Biochemist: How does a small helical protein grip a surface where aromatic rings and methionines lie among lysine-rich loops? The site is on a DUF1801 domain-containing protein from an Acidobacteriota bacterium.

The target sequence: MATSSDFEAIFARLRSILAPHSVRLSVKADAPDHYCLEIPLSPKVNKGFPVGWVKIGRGYVSYHFMPVYMFPELRASISQKLRARMQGKSCFNFKVVDEDLFKELEQVTEKGFAIAKDAGYEP

The starting minibinder: GLEEYIAQLEVLARDSPKHREVLEEVRRARSLDEVRRIVRRAARRGVDLTPIAEYAMPELLEDQ

Structure prediction before any mutation:
């Protein structure tokens, strides 16, 4: 059974995937249960655009990453195991620590930001 | 709120005619119920707007 300490560990680990990108993005939220990065003004973004966030929910910790929604080839590259944790086209839900999946999610995040930058969404 | 939702939809519509079509419908909507109908119709056309609703306007995700 998942506990609040498990969710805190999952949250911290998933936050660590997003946090390095704050050097070039805006931090929209930074709380014990919610971390959100926003793309600032850029050629294709005329108001801040929440691009990635992680939240502790009632039954799971969710990781949201809009490039997975925006770029079908990125979404198609996700392993079957990680895809099993998806809800919709941009959200991944976790009840337990799974470092192999978190490492993949980190790679997906790096790829997604690179694609977004090349497409003109980042400054 | 609706302004933030529209702003996010504008970003998606930049390179997507499908999202632009939905954006124009949402801009003309006069009620939450009308936006919900527009969003459901868009989903039937393969345009899933759940990700921006979850952040910007979660009331769109509530059951009727």
């Amino acid at each position: 059974m998942a506990t609040s300490s498990d969710f805190e560990a999952i949250f911290a680990r998933l936050r660590s995937i997003l946090a390095p990108h704050s050097v070039r993005l805006s931090v929209k939220a930074d709380a014990p249960d919610h971390y959100c990065l926003e793309i600032p003004l850029s050629p294709k973004v005329n108001k801040g655009f929440p691009v990635g966030w992680v939240k502790i929910g009632r039954g799971y910790v969710s990781y949201h990453f809009m490039p997975v929604y925006m770029f079908p080839e990125l979404r198609a590259s996700i392993s079957q195991k990680l895809r099993a944790r998806m809800q919709g086209k941009s959200c991944f839900n976790f009840k337990v620590v799974d470092e192999d999946l978190f490492k993949e999610l980190e790679q997906v995040t790096e790829k997604g930001f690179a694609i977004a930058k090349d497409a003109g969404y980042e400054p | 709120g609706l302004e933030e939702y529209i702003a996010q939809l504008e970003v998606l519509a930049r390179d997507s005619p499908k999202h632009r079509e939905v954006l124009e419908e949402v801009r003309r909507a006069r009620s939450l119920d009308e936006v919900r109908r527009i969003v459901r119709r868009a989903a039937r056309r393969g345009v899933d707007l759940t990700p921006i609703a979850e952040y910007a306007m979660p009331e769109l995700l509530e059951d009727q």

Structural biologist: It has to cover greasy side chains while accommodating the charges around them. All the structures and binding effects we discuss are computed, not measured.

Biochemist: Each mutant alters the template, our best binder so far. In the first helix, D15 forms a salt bridge with target K44 and a hydrogen bond to target Y121. Does D15L leave binding intact?

Structural biologist: Yes, and it improves predicted binding, so this becomes the template. Leucine gives up both polar links and rests against target M70. Burying nonpolar surface probably repays more than those links did.

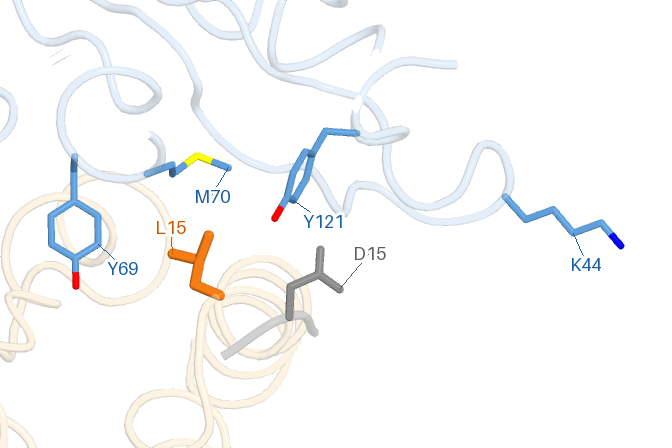
D15L near target K44, Y69, M70 and Y121, with the old side chain gray, the new one orange and target residues blue. In every panel, a dashed line is a polar contact in that particular model; the text counts only contacts that most of the models share.

Biochemist: In the same helix, Q8 lies against target F49 and P50 and hydrogen-bonds to the G48 backbone. Which binds more strongly, Q8V or the template?

Structural biologist: The template, as modelled. Valine keeps the packing without the hydrogen bond. Perhaps a nonpolar side chain branching so near the backbone fits poorly here.

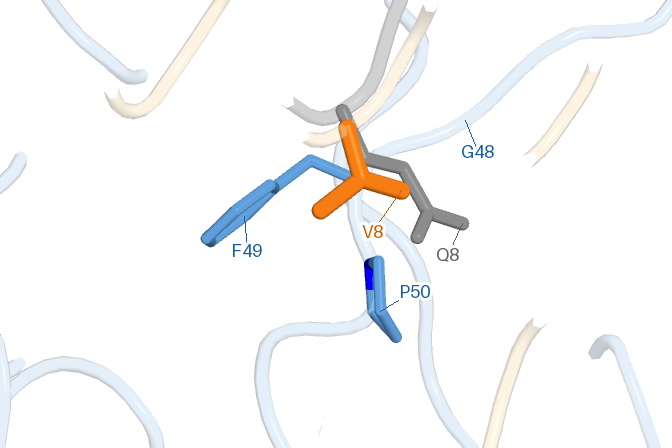
Q8V with target G48, F49 and P50.

Biochemist: A helical turn along, V11 nestles among target L41, F49 and Y121. Does V11E give better affinity?

Structural biologist: No, far poorer predicted affinity, and no reliable bound arrangement emerges. A carboxylate would presumably shed water among those nonpolar groups with little in return.

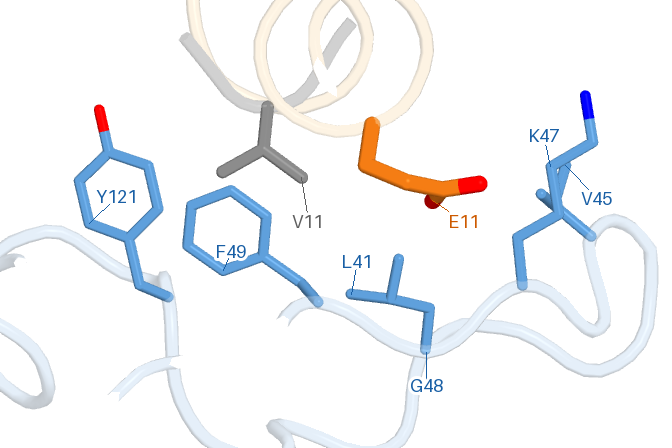
V11E with target L41, V45, K47, G48, F49 and Y121.

Biochemist: Its neighbor L12 presses against target F49 and M70. Does binding survive L12M?

Structural biologist: No, it is severely impaired in the prediction, with no dependable docking. Methionine is also hydrophobic, so leucine's compact, branched shape may be what matters.

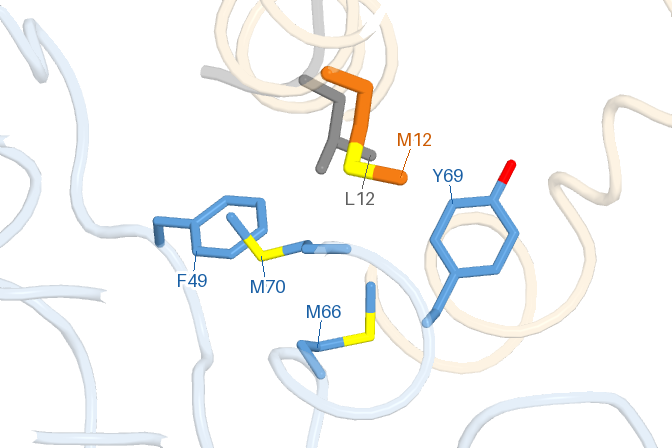
L12M with target F49, M66, Y69 and M70.

Biochemist: How does L12F, at that same contact, rank against the template?

Structural biologist: The template is predicted to bind more strongly. Phenylalanine reaches target M66 and Y69 as well as F49 and M70, but touching more need not mean fitting better.

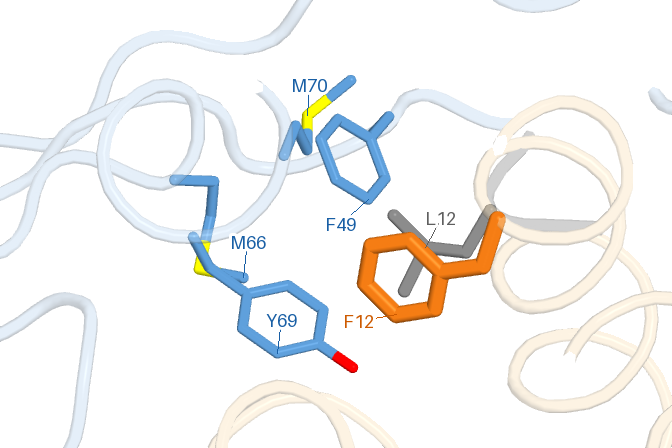
L12F with target F49, M66, Y69 and M70.

Biochemist: In the first helix, E3 pairs with target K47, A7 grazes target L41 and K47, and R14 lies on target Y121 while hydrogen-bonding to the A119 backbone. Does E3D/A7Q/R14M raise affinity?

Structural biologist: No, computed affinity is poorer. Q7 meets target K47, but D3 and M14 find no lasting partner. The lost polar links may contribute, though no single mutation can be blamed.

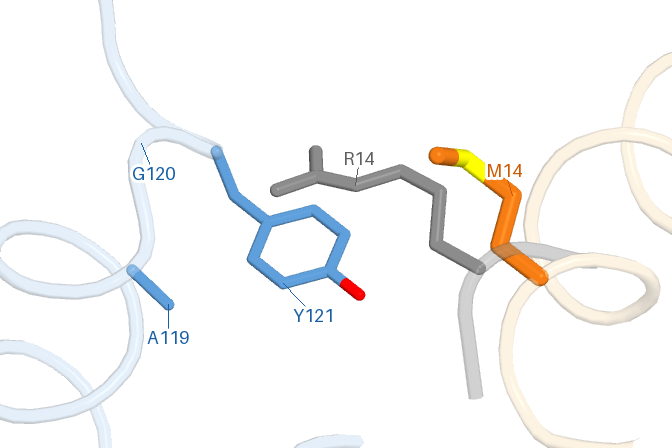
R14M with target A119, G120 and Y121.

Biochemist: Back at L12, against target F49 and M70, does L12K preserve binding?

Structural biologist: No, predicted binding falls sharply, leaving no credible complex. Lysine probably brings charge into a greasy patch, besides losing leucine's shape.

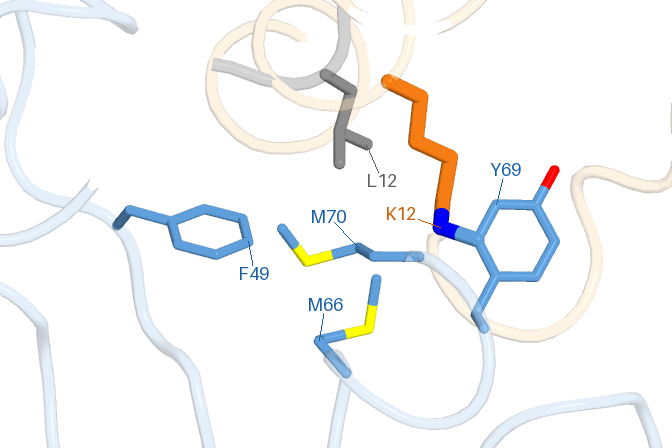
L12K with target F49, M66, Y69 and M70.

Biochemist: R14 contacts target A119 and Y121, and L15 target M70. In the fourth helix, Y55 covers target K28, H34, C36, P50 and W53, hydrogen-bonding to H34. Which is stronger, R14N/L15M/Y55H or the template?

Structural biologist: The template, by prediction. N14 only brushes target K44, M15 touches target M70 and Y121, and H55 retains just target P50 and W53. The smaller ring's reduced coverage is one possible cause.

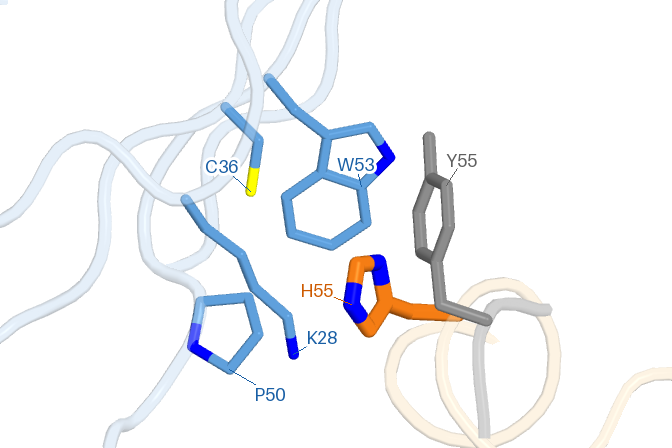
Y55H with target K28, C36, P50 and W53, the old binder overlaid on the new pose.

Biochemist: H19, in the second helix, both leans on and hydrogen-bonds to target Y69. Is affinity better with H19V?

Structural biologist: No, it is expected to be much poorer, and the binder finds no convincing placement. Valine likely lacks the shape and polar atoms to partner that tyrosine.

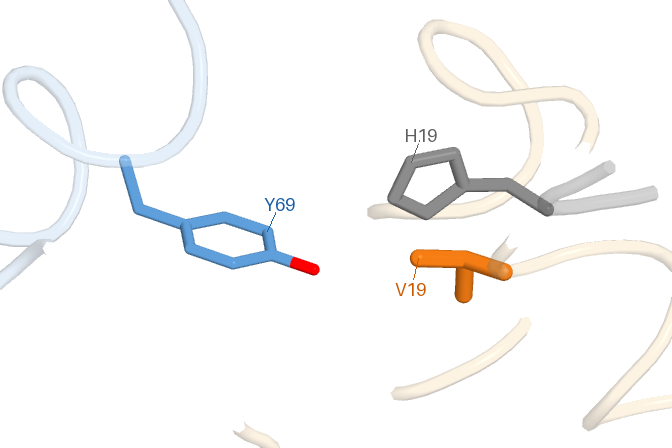
H19V with target Y69.

Biochemist: Q8 meets target G48, F49 and P50, V11 target L41, F49 and Y121, and L15 target M70. Does Q8M/V11Y/L15M leave binding intact?

Structural biologist: Yes, predicted binding is essentially untouched, and the template stays. The binder shifts: M8 keeps target F49 and P50, Y11 adds target I39 and a hydrogen bond to the Y121 backbone, and M15 moves to target G120 and Y121. Gains and losses may cancel.

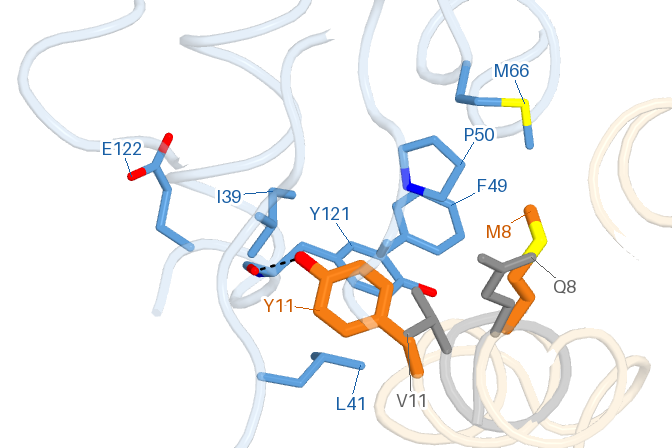
V11Y and Q8M with target I39, L41, F49, P50, M66, Y121 and E122.

Biochemist: A7 just skims target L41 and K47. How does A7R compare with the template?

Structural biologist: The template binds more strongly in the model. Arginine puts positive charge beside target K47, and binder E3 loses its salt bridge to that lysine. Repulsion is the likely reason.

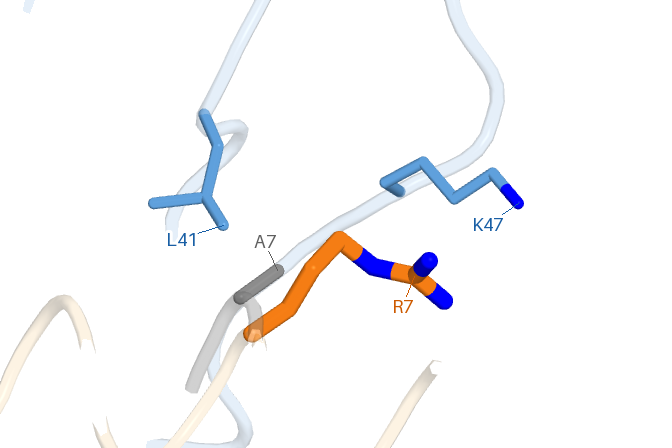
A7R with target L41 and K47.

Biochemist: V11 and R14 share target Y121, while Y55 spans the patch around target W53. Does V11I/R14L/Y55I improve affinity?

Structural biologist: No, predicted affinity is far poorer, with no trustworthy complex to inspect. Losing tyrosine's broad face could matter, but the mutations cannot be separated.

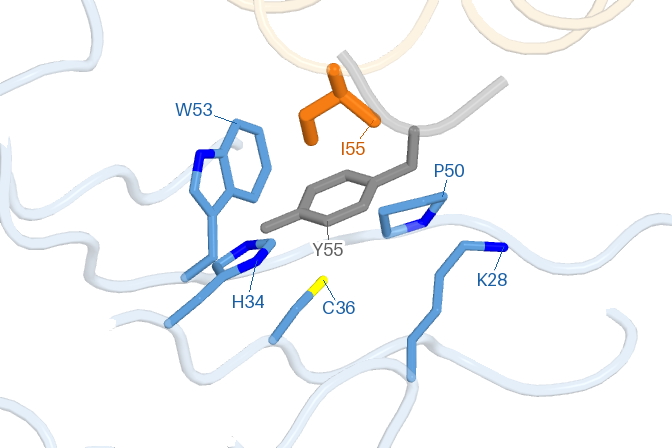
Y55I with target K28, H34, C36, P50 and W53.

Biochemist: Q8 still touches target G48, F49 and P50. Does binding hold up with Q8N?

Structural biologist: Yes, it is predicted to improve, giving a new template. Asparagine touches only target F49, so the G48 hydrogen bond appears dispensable. Binder L12 and L15 now reach target Y69; perhaps the shorter amide lets the helix settle differently.

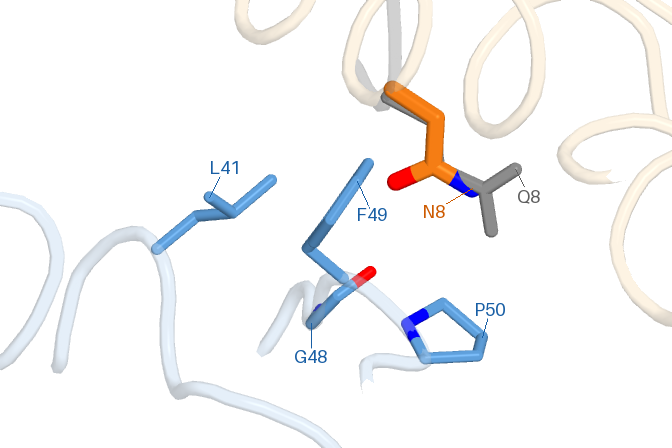
Q8N with target L41, G48, F49 and P50.

Biochemist: P51, in the fourth helix, sits against target M66 and Y69. Which binds better, P51A or the template?

Structural biologist: Neither; the predictions look equivalent, so the template stands. Alanine keeps the contact with target M66, suggesting that the proline ring is not essential.

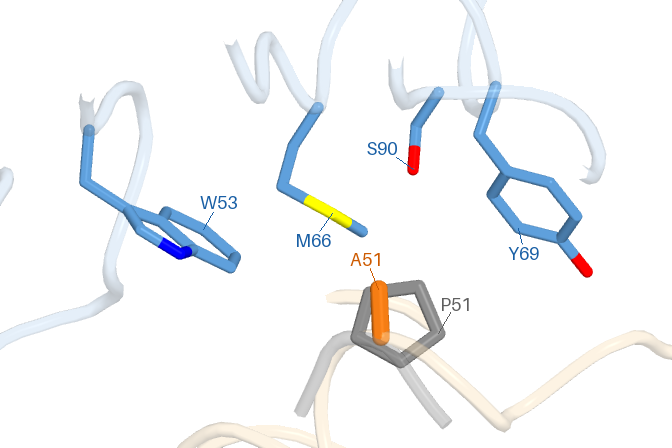
P51A with target W53, M66, Y69 and S90.

Biochemist: N8 rests on target F49. Does N8F give better affinity?

Structural biologist: No, far poorer computed affinity. The ring reaches target F49, P50 and M66, yet binder R14 lets go of target A119 and Y121. Its bulk may disturb the seating of the helix.

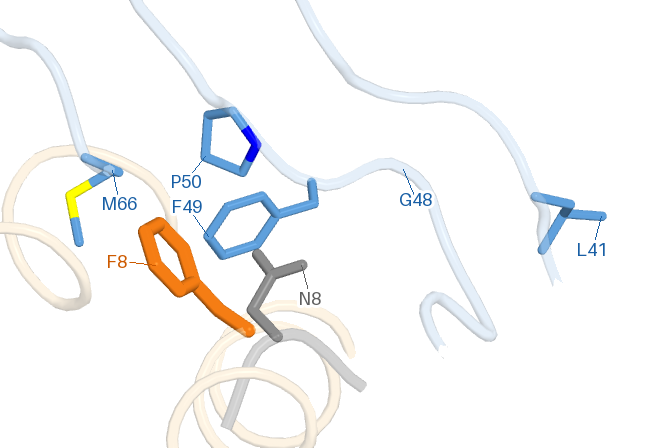
N8F with target L41, G48, F49, P50 and M66.

Biochemist: Y5 in the first helix and P17 in the second have no consistent target partner, while P51 contacts target M66 and Y69. Does Y5F/P17E/P51A preserve binding?

Structural biologist: Yes, and predicted binding improves, so it becomes the template. A51 now touches target W53, while F5 and E17 stay clear of the interface. P51A alone was neutral, and the contacts do not explain the gain.

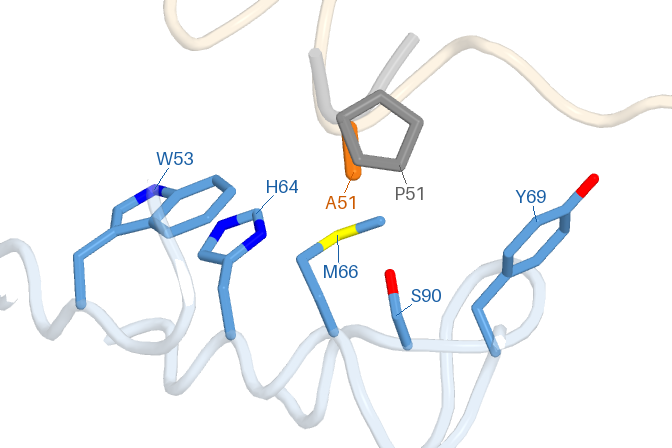
P51A with target W53, H64, M66, Y69 and S90.

Biochemist: A7 now touches target K47. H19 and the loop residue D48 both pack against target Y69 and hydrogen-bond to it, D48 through backbone. How does A7L/H19Y/D48I rank?

Structural biologist: The template is predicted to bind far more strongly. Y19 keeps both interactions with target Y69, but I48 scarcely reaches it, and L7 only grazes target L41. A loosened hold on Y69 is plausible, though no mutation is isolated.

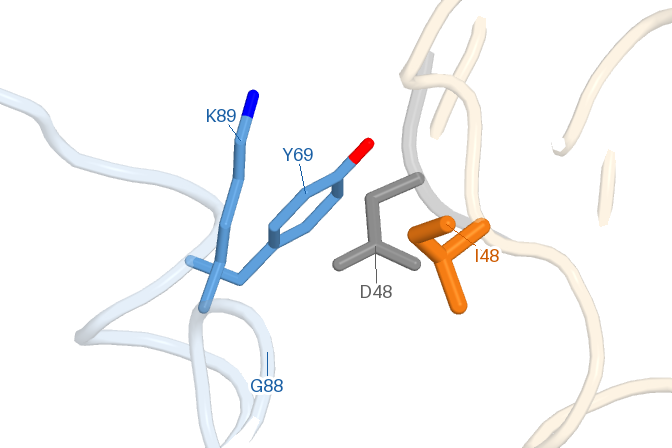
D48I with target Y69, G88 and K89.

Biochemist: K18, in the second helix, has no regular contact with the target. Does K18E increase affinity?

Structural biologist: No, predicted affinity is about equal, and the template is retained. Glutamate finds no partner either, probably because this position faces solvent.

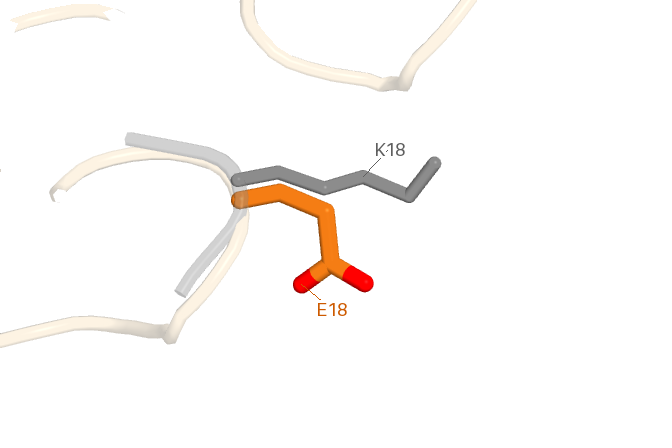
K18E, with no target residue near enough to draw.

Biochemist: Which design comes out best overall?

Structural biologist: The one carrying Y5F/Q8N/D15L/P17E/P51A, predicted to bind far better than the start, with a confidently modelled interface.

Its sequence: GLEEFIANLEVLARLSEKHREVLEEVRRARSLDEVRRIVRRAARRGVDLTAIAEYAMPELLEDQ

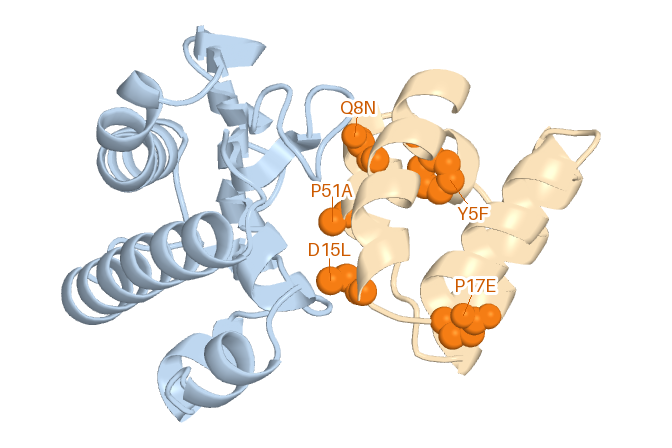
The final complex, target pale blue and binder pale orange, with side chains that differ from the start as orange spheres.

Biochemist: So what does this target want from a binder?

Structural biologist: The predictions favor a closely fitted nonpolar face on the first helix: V11 against target V45, F49 and Y121, L12 against target F49, M66, Y69 and M70, and L15 against target Y69 and M70. Position 12 prefers leucine even to other hydrophobic residues, and position 8 does best with a small amide.

They also favor keeping H19 and D48 on target Y69, and Y55 over target C36, P50 and W53, although the evidence for D48 and Y55 comes only from combined mutations. Position 51 accepts proline or alanine. Avoid charge at 11 or 12, valine or phenylalanine at 8, valine at 19, and positive charge at 7 beside target K47.